The binder covered a largely hydrophobic surface of a bacterial SRPBCC domain-containing protein, formed by a helix, neighbouring loops and part of a strand, with a few polar and basic side chains among them.

Target sequence: MVTIRPTPLGAAMKQYAASTSINAPVERIWAILTDGSTWTDWNPTVVKFEGTIAEGETVKVYPAINPKRAFPVKVRHMHAPRVMVWEGGMPLGLFRGTRTFELNGSDSGGVEFAMREVYSGPLSPLIGRSIPNLQPEFEKFAAALKARAEAG

Starting minibinder, 92 residues: DKLEELMEKFAEEVLAILKKYLDKKFPNLSEEEKKEALKELKDVIDEVKEEVKEKKKDDDDDDDEDLFYFFPMEVFDKIWEVLQRIYNKYKQ

Here is the predicted structure of the unmutated complex.
């Protein structure tokens, strides 16, 4: 089940979020999620991936929605097998995007995968009005991760 | 025309934000230096607007959604380059 949370709180905040239950061991989901070299095999939202997903590393993501542009993001707060945070955006505080990936156990016995993205900085309201709604991309990501993890 | 109207409004709003930002982040710039920085920022935004117009004119099956995404992202790249140069020049 994928949840939408369109909450434009305050002048500087914009968010996207998706979640789904995955019937697979958490370590398997984490291994798929953090092996960037295989992302283009299962993940329809990314057409190219460069770099190693590890604490402190910068990776480059080429999204399907804008395939010619690499988006460099820095991997922060990576605590296997539960959470990692990616940060991207402009220096000097003008615009920042923060993406969080989480895996939590659920009452139904599976693993809940959640991803969310928050934009901040004085230019962030303009981003929300000027670019496509990324919520369908988040939903595709969550569904594809689920499909990959449950196959096998 | 929706795209052109959005670009004009976006450019005006970005420049207004940048003016306040320069006042706050670079208080040591003279009024003349701020004026020159804002002119440079406006010039790079105008370059991106022209690039979008060329892309739209040259691509018969172009999806305006691609250009809606391209324009603000390219504007951000260009103003970042200008602001980085200003920061490096005046950080002393």
């Amino acid at each position: 089940m994928v949840t939408i949370r369109p909450t434009p709180l305050g002048a500087a905040m914009k968010q996207y979020a998706a979640s789904t239950s995955i019937n697979a061991p958490v370590e398997r989901i984490w291994a798929i999620l953090t092996d960037g070299s295989t992302w283009t095999d299962w993940n329809p939202t990314v057409v190219k991936f460069e770099g190693t997903i590890a604490e402190g590393e910068t990776v480059k993501v080429y999204p399907a929605i804008n395939p010619k542009r690499a988006f460099p993001v820095k991997v922060r707060h990576m605590h296997a097998p539960r959470v990692m945070v990616w940060e991207g955006g402009m220096p000097l505080g003008l615009f920042r995007g923060t993406r969080t990936f989480e895996l939590n156990g659920s009452d139904s016995g599976g693993v809940e995968f959640a991803m969310r993205e928050v934009y901040s900085g004085p230019l962030s309201p303009l981003i929300g009005r000027s670019i496509p709604n990324l919520q369908p991309e988040f939903e595709k990501f969550a569904a594809a991760l689920k499909a990959r993890a449950e196959a096998g | 025309d929706k795209l052109e109207e959005l670009m004009e409004k976006f450019a005006e709003e970005v420049l207004a934000i940048l003016k306040k930002y320069l006042d706050k982040k670079f208080p040591n710039l003279s009024e003349e230096e701020k004026k020159e920085a804002l002119k440079e920022l406006k010039d790079v935004i105008d370059e991106v607007k022209e690039e979008v117009k060329e892309k739209k004119k040259d691509d018969d099956d172009d999806d305006d959604e691609d250009l809606f995404y391209f324009f603000p992202m390219e504007v951000f790249d260009k103003i970042w380059e200008v602001l980085q140069r200003i920061y490096n020049k005046y950080k002393q």

Every structure and binding outcome described here was computed, and none came from measurement. Each step made one or two replacements in the template, meaning the best design up to that point.

Initially, binder helix 1 lay against target P122, L123, L126 and R129 and reached the loop carrying L92 and L94. Binder helix 3 spanned the surface from target S130, I131 and P132, past R69 and F71, to M90, P91 and L92.

## Step 1: positions 68 and 76

The replacements were F to L at position 68 and F to V at position 76, both in helix 3. F68 had grazed target S130, while F76 had rested on M90, L123 and I127. Overall, predicted binding hardly moved, and the template was retained. L68 made only glancing contacts, and V76 kept target M90 and I127 without L123, suggesting that neither ring was essential.

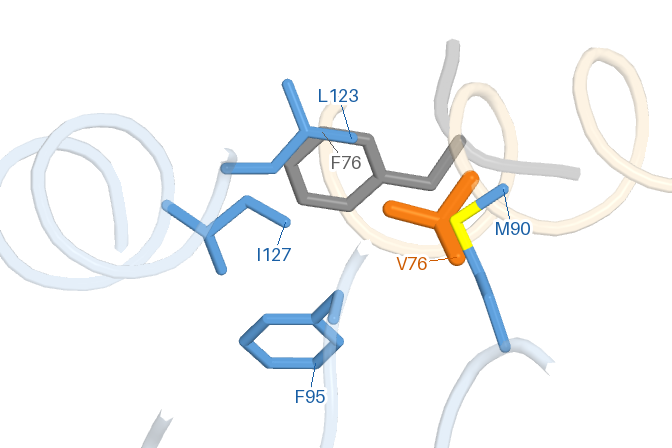
F to V at position 76, with the old side chain gray, the new one orange, and target M90, F95, L123 and I127 blue. Throughout, dashed lines are the polar contacts of just the one model drawn; the text follows the consensus of the predictions, so the two can differ.

## Step 2: position 83

L to I at position 83 altered a helix 3 residue that had only brushed target L94. The predicted effect on binding was positive, and the variant became the template. I83 packed against target L94, and binder K25 gained contact with target L92. Branching nearer the backbone probably fitted this loop better.

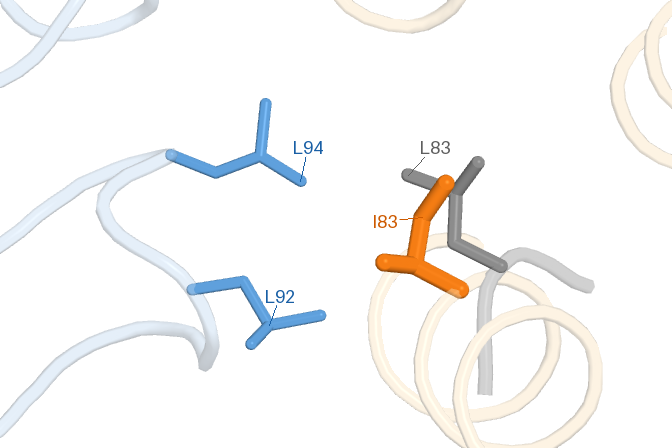
L to I at position 83, beside target L92 and L94.

## Step 3: position 21

The replacement was Y to F at position 21 in helix 1, where tyrosine had contacted target L94 and hydrogen-bonded to the L92 backbone. The variant was predicted to bind more tightly and was carried forward. F21 lay against both leucines, which apparently suited a nonpolar ring better than a hydroxyl. Binder F26, F76 and I83 gained target L92, L126 and P91, respectively, while binder F10 lost L126 and binder W80 lost P91.

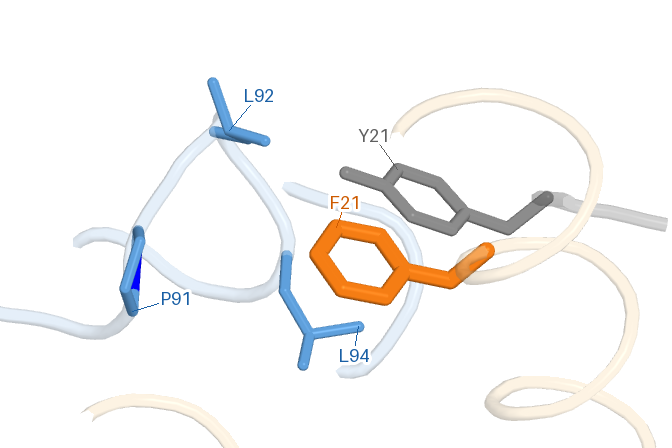
Y to F at position 21, with target P91, L92 and L94.

## Step 4: positions 18 and 21

Helix 1 received L to Y at position 18 and F to Y at position 21. Both old residues had touched target L94, and F21 also L92. With these modifications, predicted affinity fell steeply, and the template stood. No reliable binding arrangement emerged. Because Y21 had been accommodated earlier, the larger, more polar Y18 was the likelier cause.

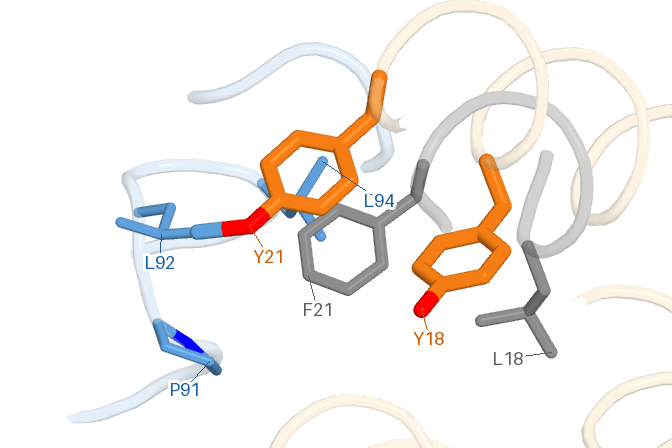
L to Y at position 18 and F to Y at position 21, near target P91, L92 and L94.

## Step 5: positions 14 and 86

V to M at position 14 accompanied I to L at position 86. V14, in helix 1, had scarcely reached target L126, and I86, in helix 3, had no persistent partner. Together they pushed predicted binding upward, and both were kept. M14 contacted target L123 and L126, while L86 remained unengaged. The longer methionine plausibly filled space beside the target helix, although neither replacement was tested alone.

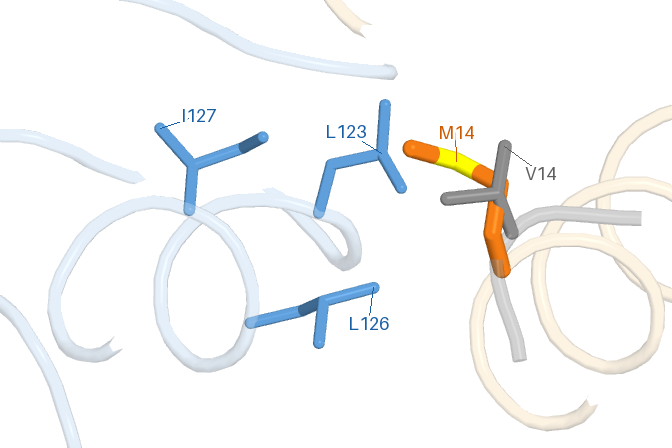
V to M at position 14, facing target L123, L126 and I127.

## Step 6: position 73

M to F at position 73 replaced a helix 3 residue lying against target N66, I131 and P132. The computed effect on binding was strongly negative, leaving the template unchanged. F73 packed only against target F71, and binder Y69, F76 and D77 lost contacts with target I131, F95 and N66, respectively. In this setting, the rigid ring seemed to unseat its neighbours.

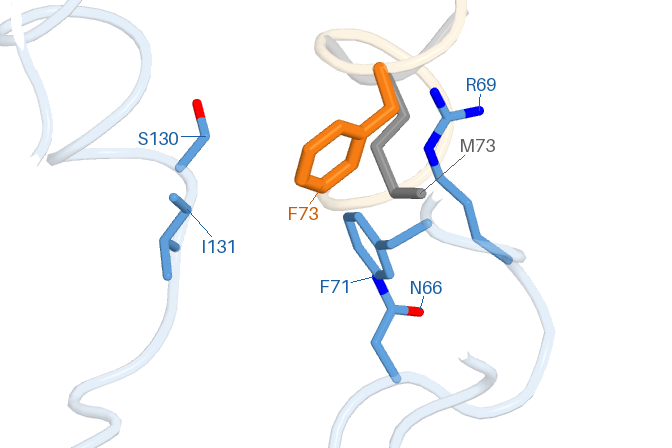
M to F at position 73, with the old binder laid onto the new pose, near target N66, R69, F71 and I131.

## Step 7: positions 72 and 73

P to V at position 72 was combined with M to F at position 73. P72 had contacted target S130, and M73 had met N66, I131 and P132. This variant was expected to bind more tightly and became the template. V72 stayed on target S130, while F73 kept the methionine's partners and added F71. Only V72 distinguished this design from that of step 6, so removing proline may have let the helix accommodate the ring.

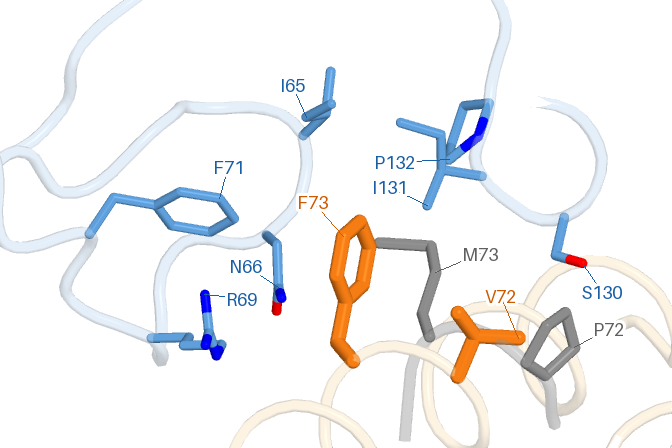
P to V at position 72 and M to F at position 73, among target N66, F71, S130, I131 and P132.

## Step 8: position 76

F to W at position 76 enlarged a side chain resting on target M90, F95 and I127. Modelled affinity held steady through this change, and the template was retained. W76 kept those partners and added target G89, but the extra bulk apparently offered no advantage.

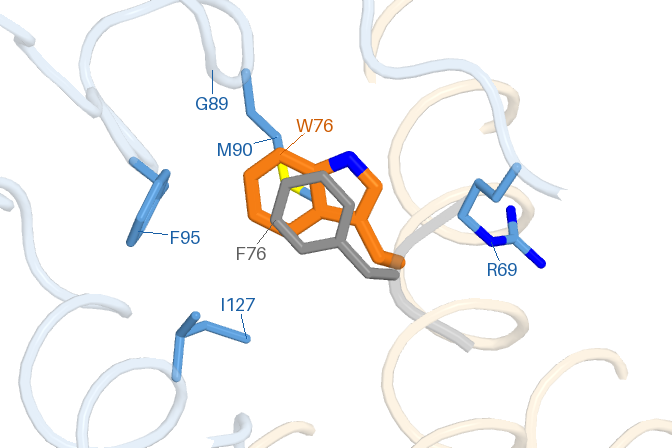
F to W at position 76, with target G89, M90, F95 and I127.

## Step 9: position 14

The replacement was M to R at position 14, where methionine had covered target L123 and L126. It drove predicted binding sharply downward and was discarded. The binder could no longer be placed with confidence, probably because burying a charge against leucines was costly.

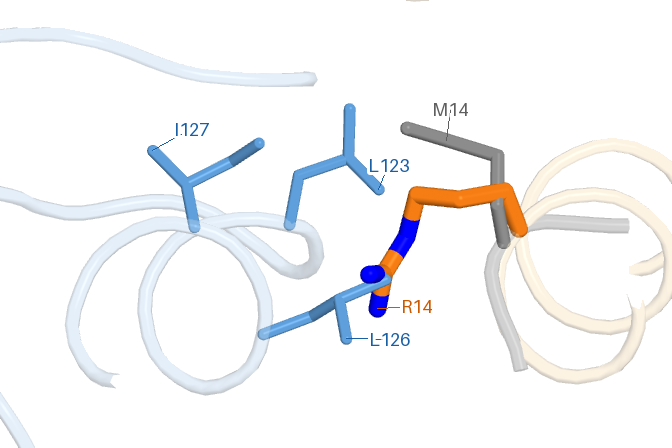
M to R at position 14, with the variant laid onto the earlier design's pose beside target L123, L126 and I127.

## Step 10: position 73

F to Y at position 73 added a hydroxyl to the ring contacting target N66, F71, I131 and P132. The predicted effect was neutral, so F73 stayed. Y73 exchanged target F71 for R69 and kept the other partners. This partly polar site appeared to accept either ring.

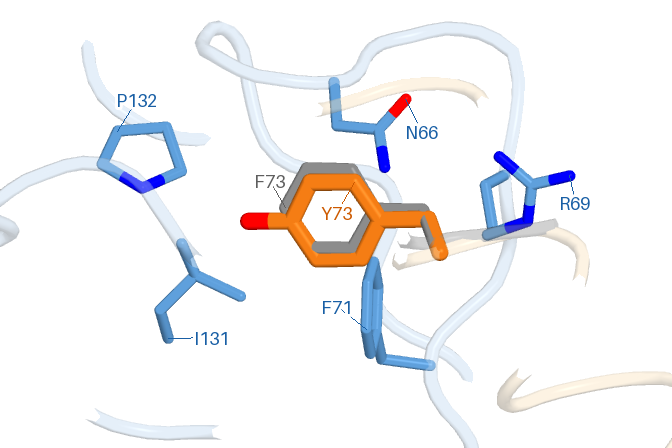
F to Y at position 73, among target N66, R69, F71, I131 and P132.

## Step 11: position 69

Y to E at position 69 replaced a helix 3 ring spanning target S130, I131 and P132. The variant was predicted to bind more loosely than the template and was set aside. E69 reached only target P132, suggesting that a charged, narrower side chain covered this patch poorly.

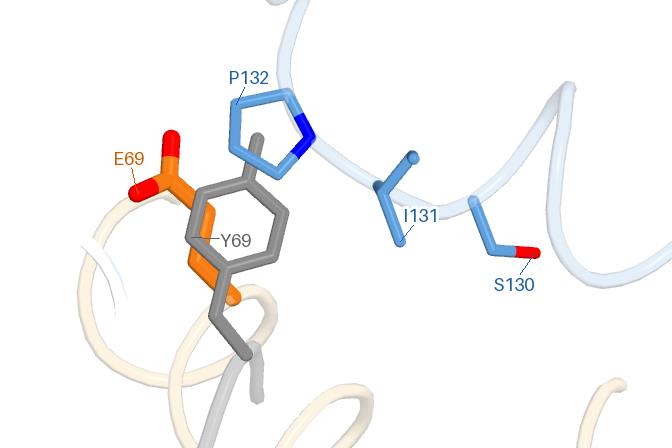
Y to E at position 69, beside target S130, I131 and P132.

## Step 12: position 10

F to L at position 10 changed a helix 1 residue touching target L126, I127 and S130. With this modification, computed affinity fell, and F10 was retained. L10 missed target I127, while binder M14 lost target L123 and binder Y69 lost target S130. Leucine was probably too small here.

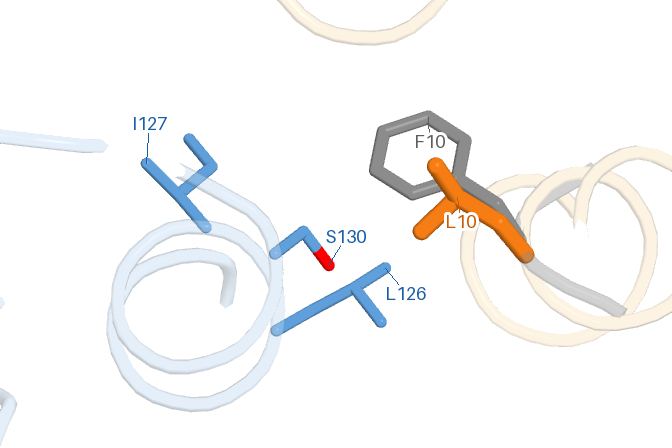
F to L at position 10, facing target L126, I127 and S130.

## Step 13: positions 26 and 73

F to E at position 26 accompanied F to D at position 73. F26, in a binder loop, had rested on target L92, and F73 on N66, F71, I131 and P132. On balance, the pair pushed predicted binding downward and was not adopted. E26 barely reached target L92, while D73 hydrogen-bonded to target N66 and formed a salt bridge with R69. These polar gains apparently did not offset the hydrophobic packing lost across both sites.

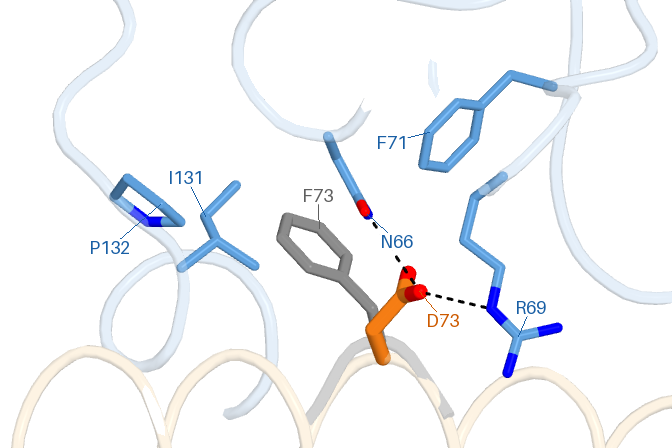
F to D at position 73, with target N66, R69, F71, I131 and P132.

## Step 14: positions 10 and 87

The replacements were F to E at position 10 and Y to L at position 87. F10 had contacted target L126, I127 and S130, and Y87, in helix 3, had met P91 and L92. Their modelled effect on binding was negative, and the template stood. E10 kept target L126 and hydrogen-bonded to S130 but lost I127, while L87 kept only target L92. Losing either ring could have contributed.

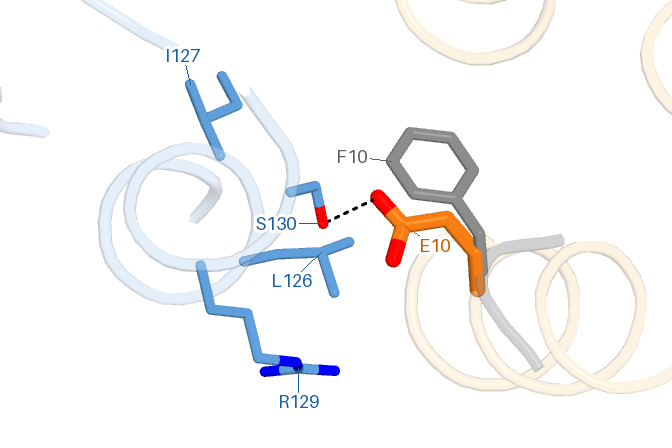
F to E at position 10, near target L126, I127, R129 and S130.

## Step 15: positions 13 and 69

E to I at position 13 was paired with Y to W at position 69. E13, in helix 1, had touched target L126 and formed a salt bridge with R129, while Y69 had covered target S130, I131 and P132. Much looser binding was predicted, and neither was kept. I13 retained target L126 without the bridge. W69 kept the tyrosine's partners, but binder F73, F76 and Y87 lost target P132, I127 and P91, respectively. The missing charge, displacement by the larger ring, or both may have been responsible.

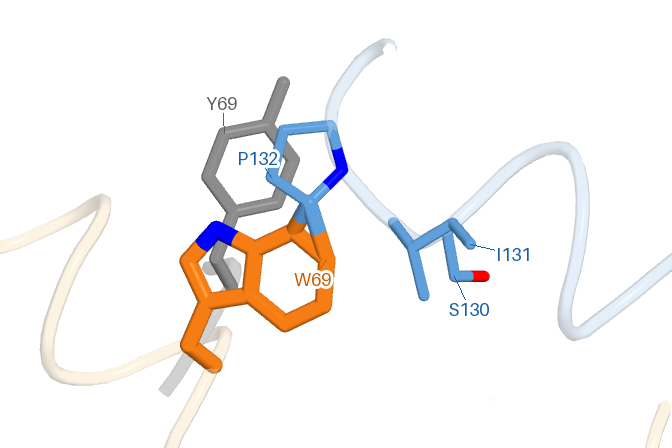
Y to W at position 69, beside target S130, I131 and P132.

## Step 16: positions 76 and 80

Helix 3 received F to M at position 76 and W to S at position 80. F76 had contacted target M90, F95 and I127, and W80 had touched M90. Through these replacements, predicted affinity rose, giving a new template. M76 kept the same partners, S80 met target P91, and binder I83 gained target L92, although some helix 1 contacts lapsed. Reduced bulk may have eased the fit against the target loop, but the contacts did not clearly explain the gain.

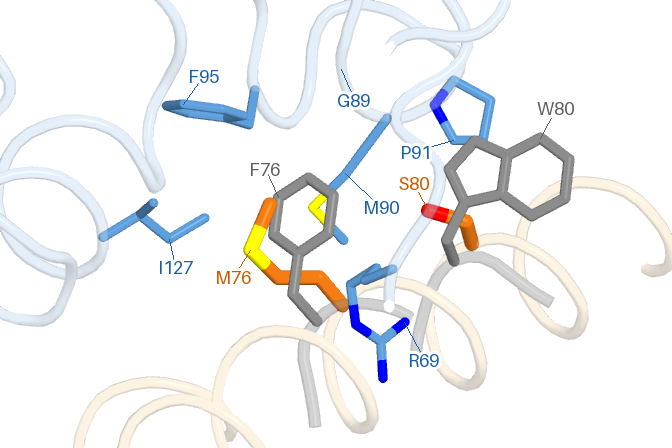
F to M at position 76 and W to S at position 80, with target M90, P91, F95 and I127.

## Step 17: positions 18 and 26

L to P at position 18 and F to D at position 26 replaced residues resting on target L94 and L92, respectively. Together they moved predicted binding downward, and the template was retained. Neither new residue maintained contact with the target. Uncovering the leucines was a likely cause, and proline may also have distorted helix 1.

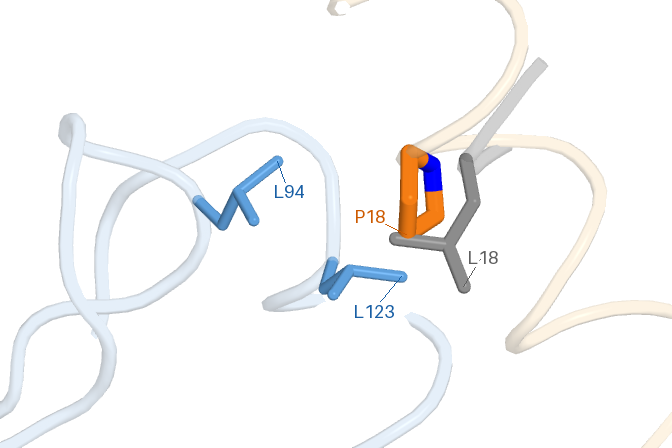
L to P at position 18, near target L94 and L123.

## Step 18: positions 17 and 74

I to F at position 17 accompanied E to L at position 74. I17, in helix 1, had touched target P122, L123 and L126, while E74, in helix 3, had formed a salt bridge with target R69. The predicted effect on binding was negative, and both were dropped. F17 exchanged target L126 for L94, which binder L18 ceased to contact, and L74 had no lasting partner. Either the shifted packing or the lost bridge could have mattered, despite a new bridge between binder D62 and target K68.

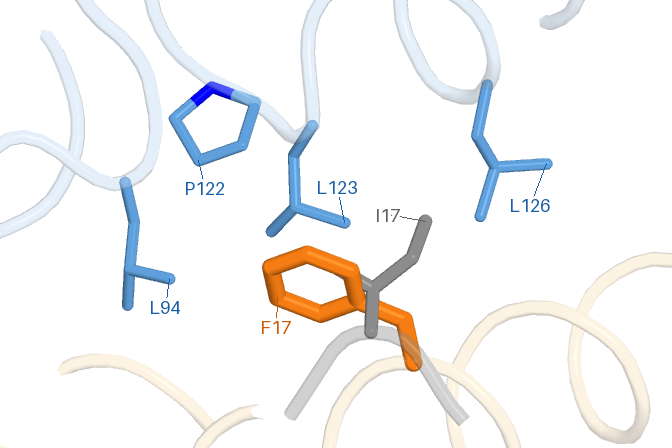
I to F at position 17, among target L94, P122, L123 and L126.

## The best design and the target's preferences

The best design came from step 16, with a confidently modelled interface and far better predicted binding than the start. It carried the new residues M14, F21, V72, F73, M76, S80, I83 and L86.

Final sequence: DKLEELMEKFAEEMLAILKKFLDKKFPNLSEEEKKEALKELKDVIDEVKEEVKEKKKDDDDDDDEDLFYFFVFEVMDKISEVIQRLYNKYKQ

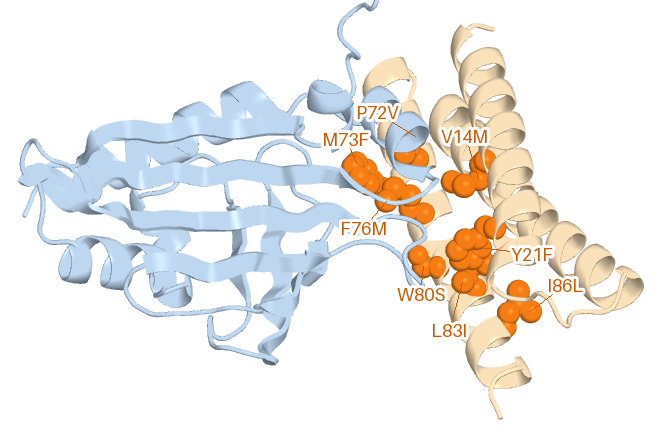
The final complex, with the target pale blue, the binder pale orange, and side chains differing from the start as orange spheres.

Along the target helix, the predictions favored hydrophobic coverage of L123, L126 and I127, supplied by binder F10, M14, I17 and M76. Position 10 preferred phenylalanine to leucine, whereas position 76 accepted nonpolar side chains of several sizes. Around target P91, L92 and L94, they favored binder L18, F21, F26, I83 and Y87, with a small S80 when paired with M76. Near target I131 and P132, they favored tyrosine at binder position 69 and phenylalanine or tyrosine at 73, with valine at 72. Acidic binder residues E13, E74 and D77 completed the interface, the first pairing with target R129 and the others with R69.

The predictions argued against arginine at binder position 14, glutamate at 69, tyrosine at 18, and F73 beside P72. Less certainly, because the replacements came in pairs, they also disfavored acidic residues at 10, 26 and 73, proline at 18, larger rings at 17 and 69, and removal of the salt bridges at 13 and 74.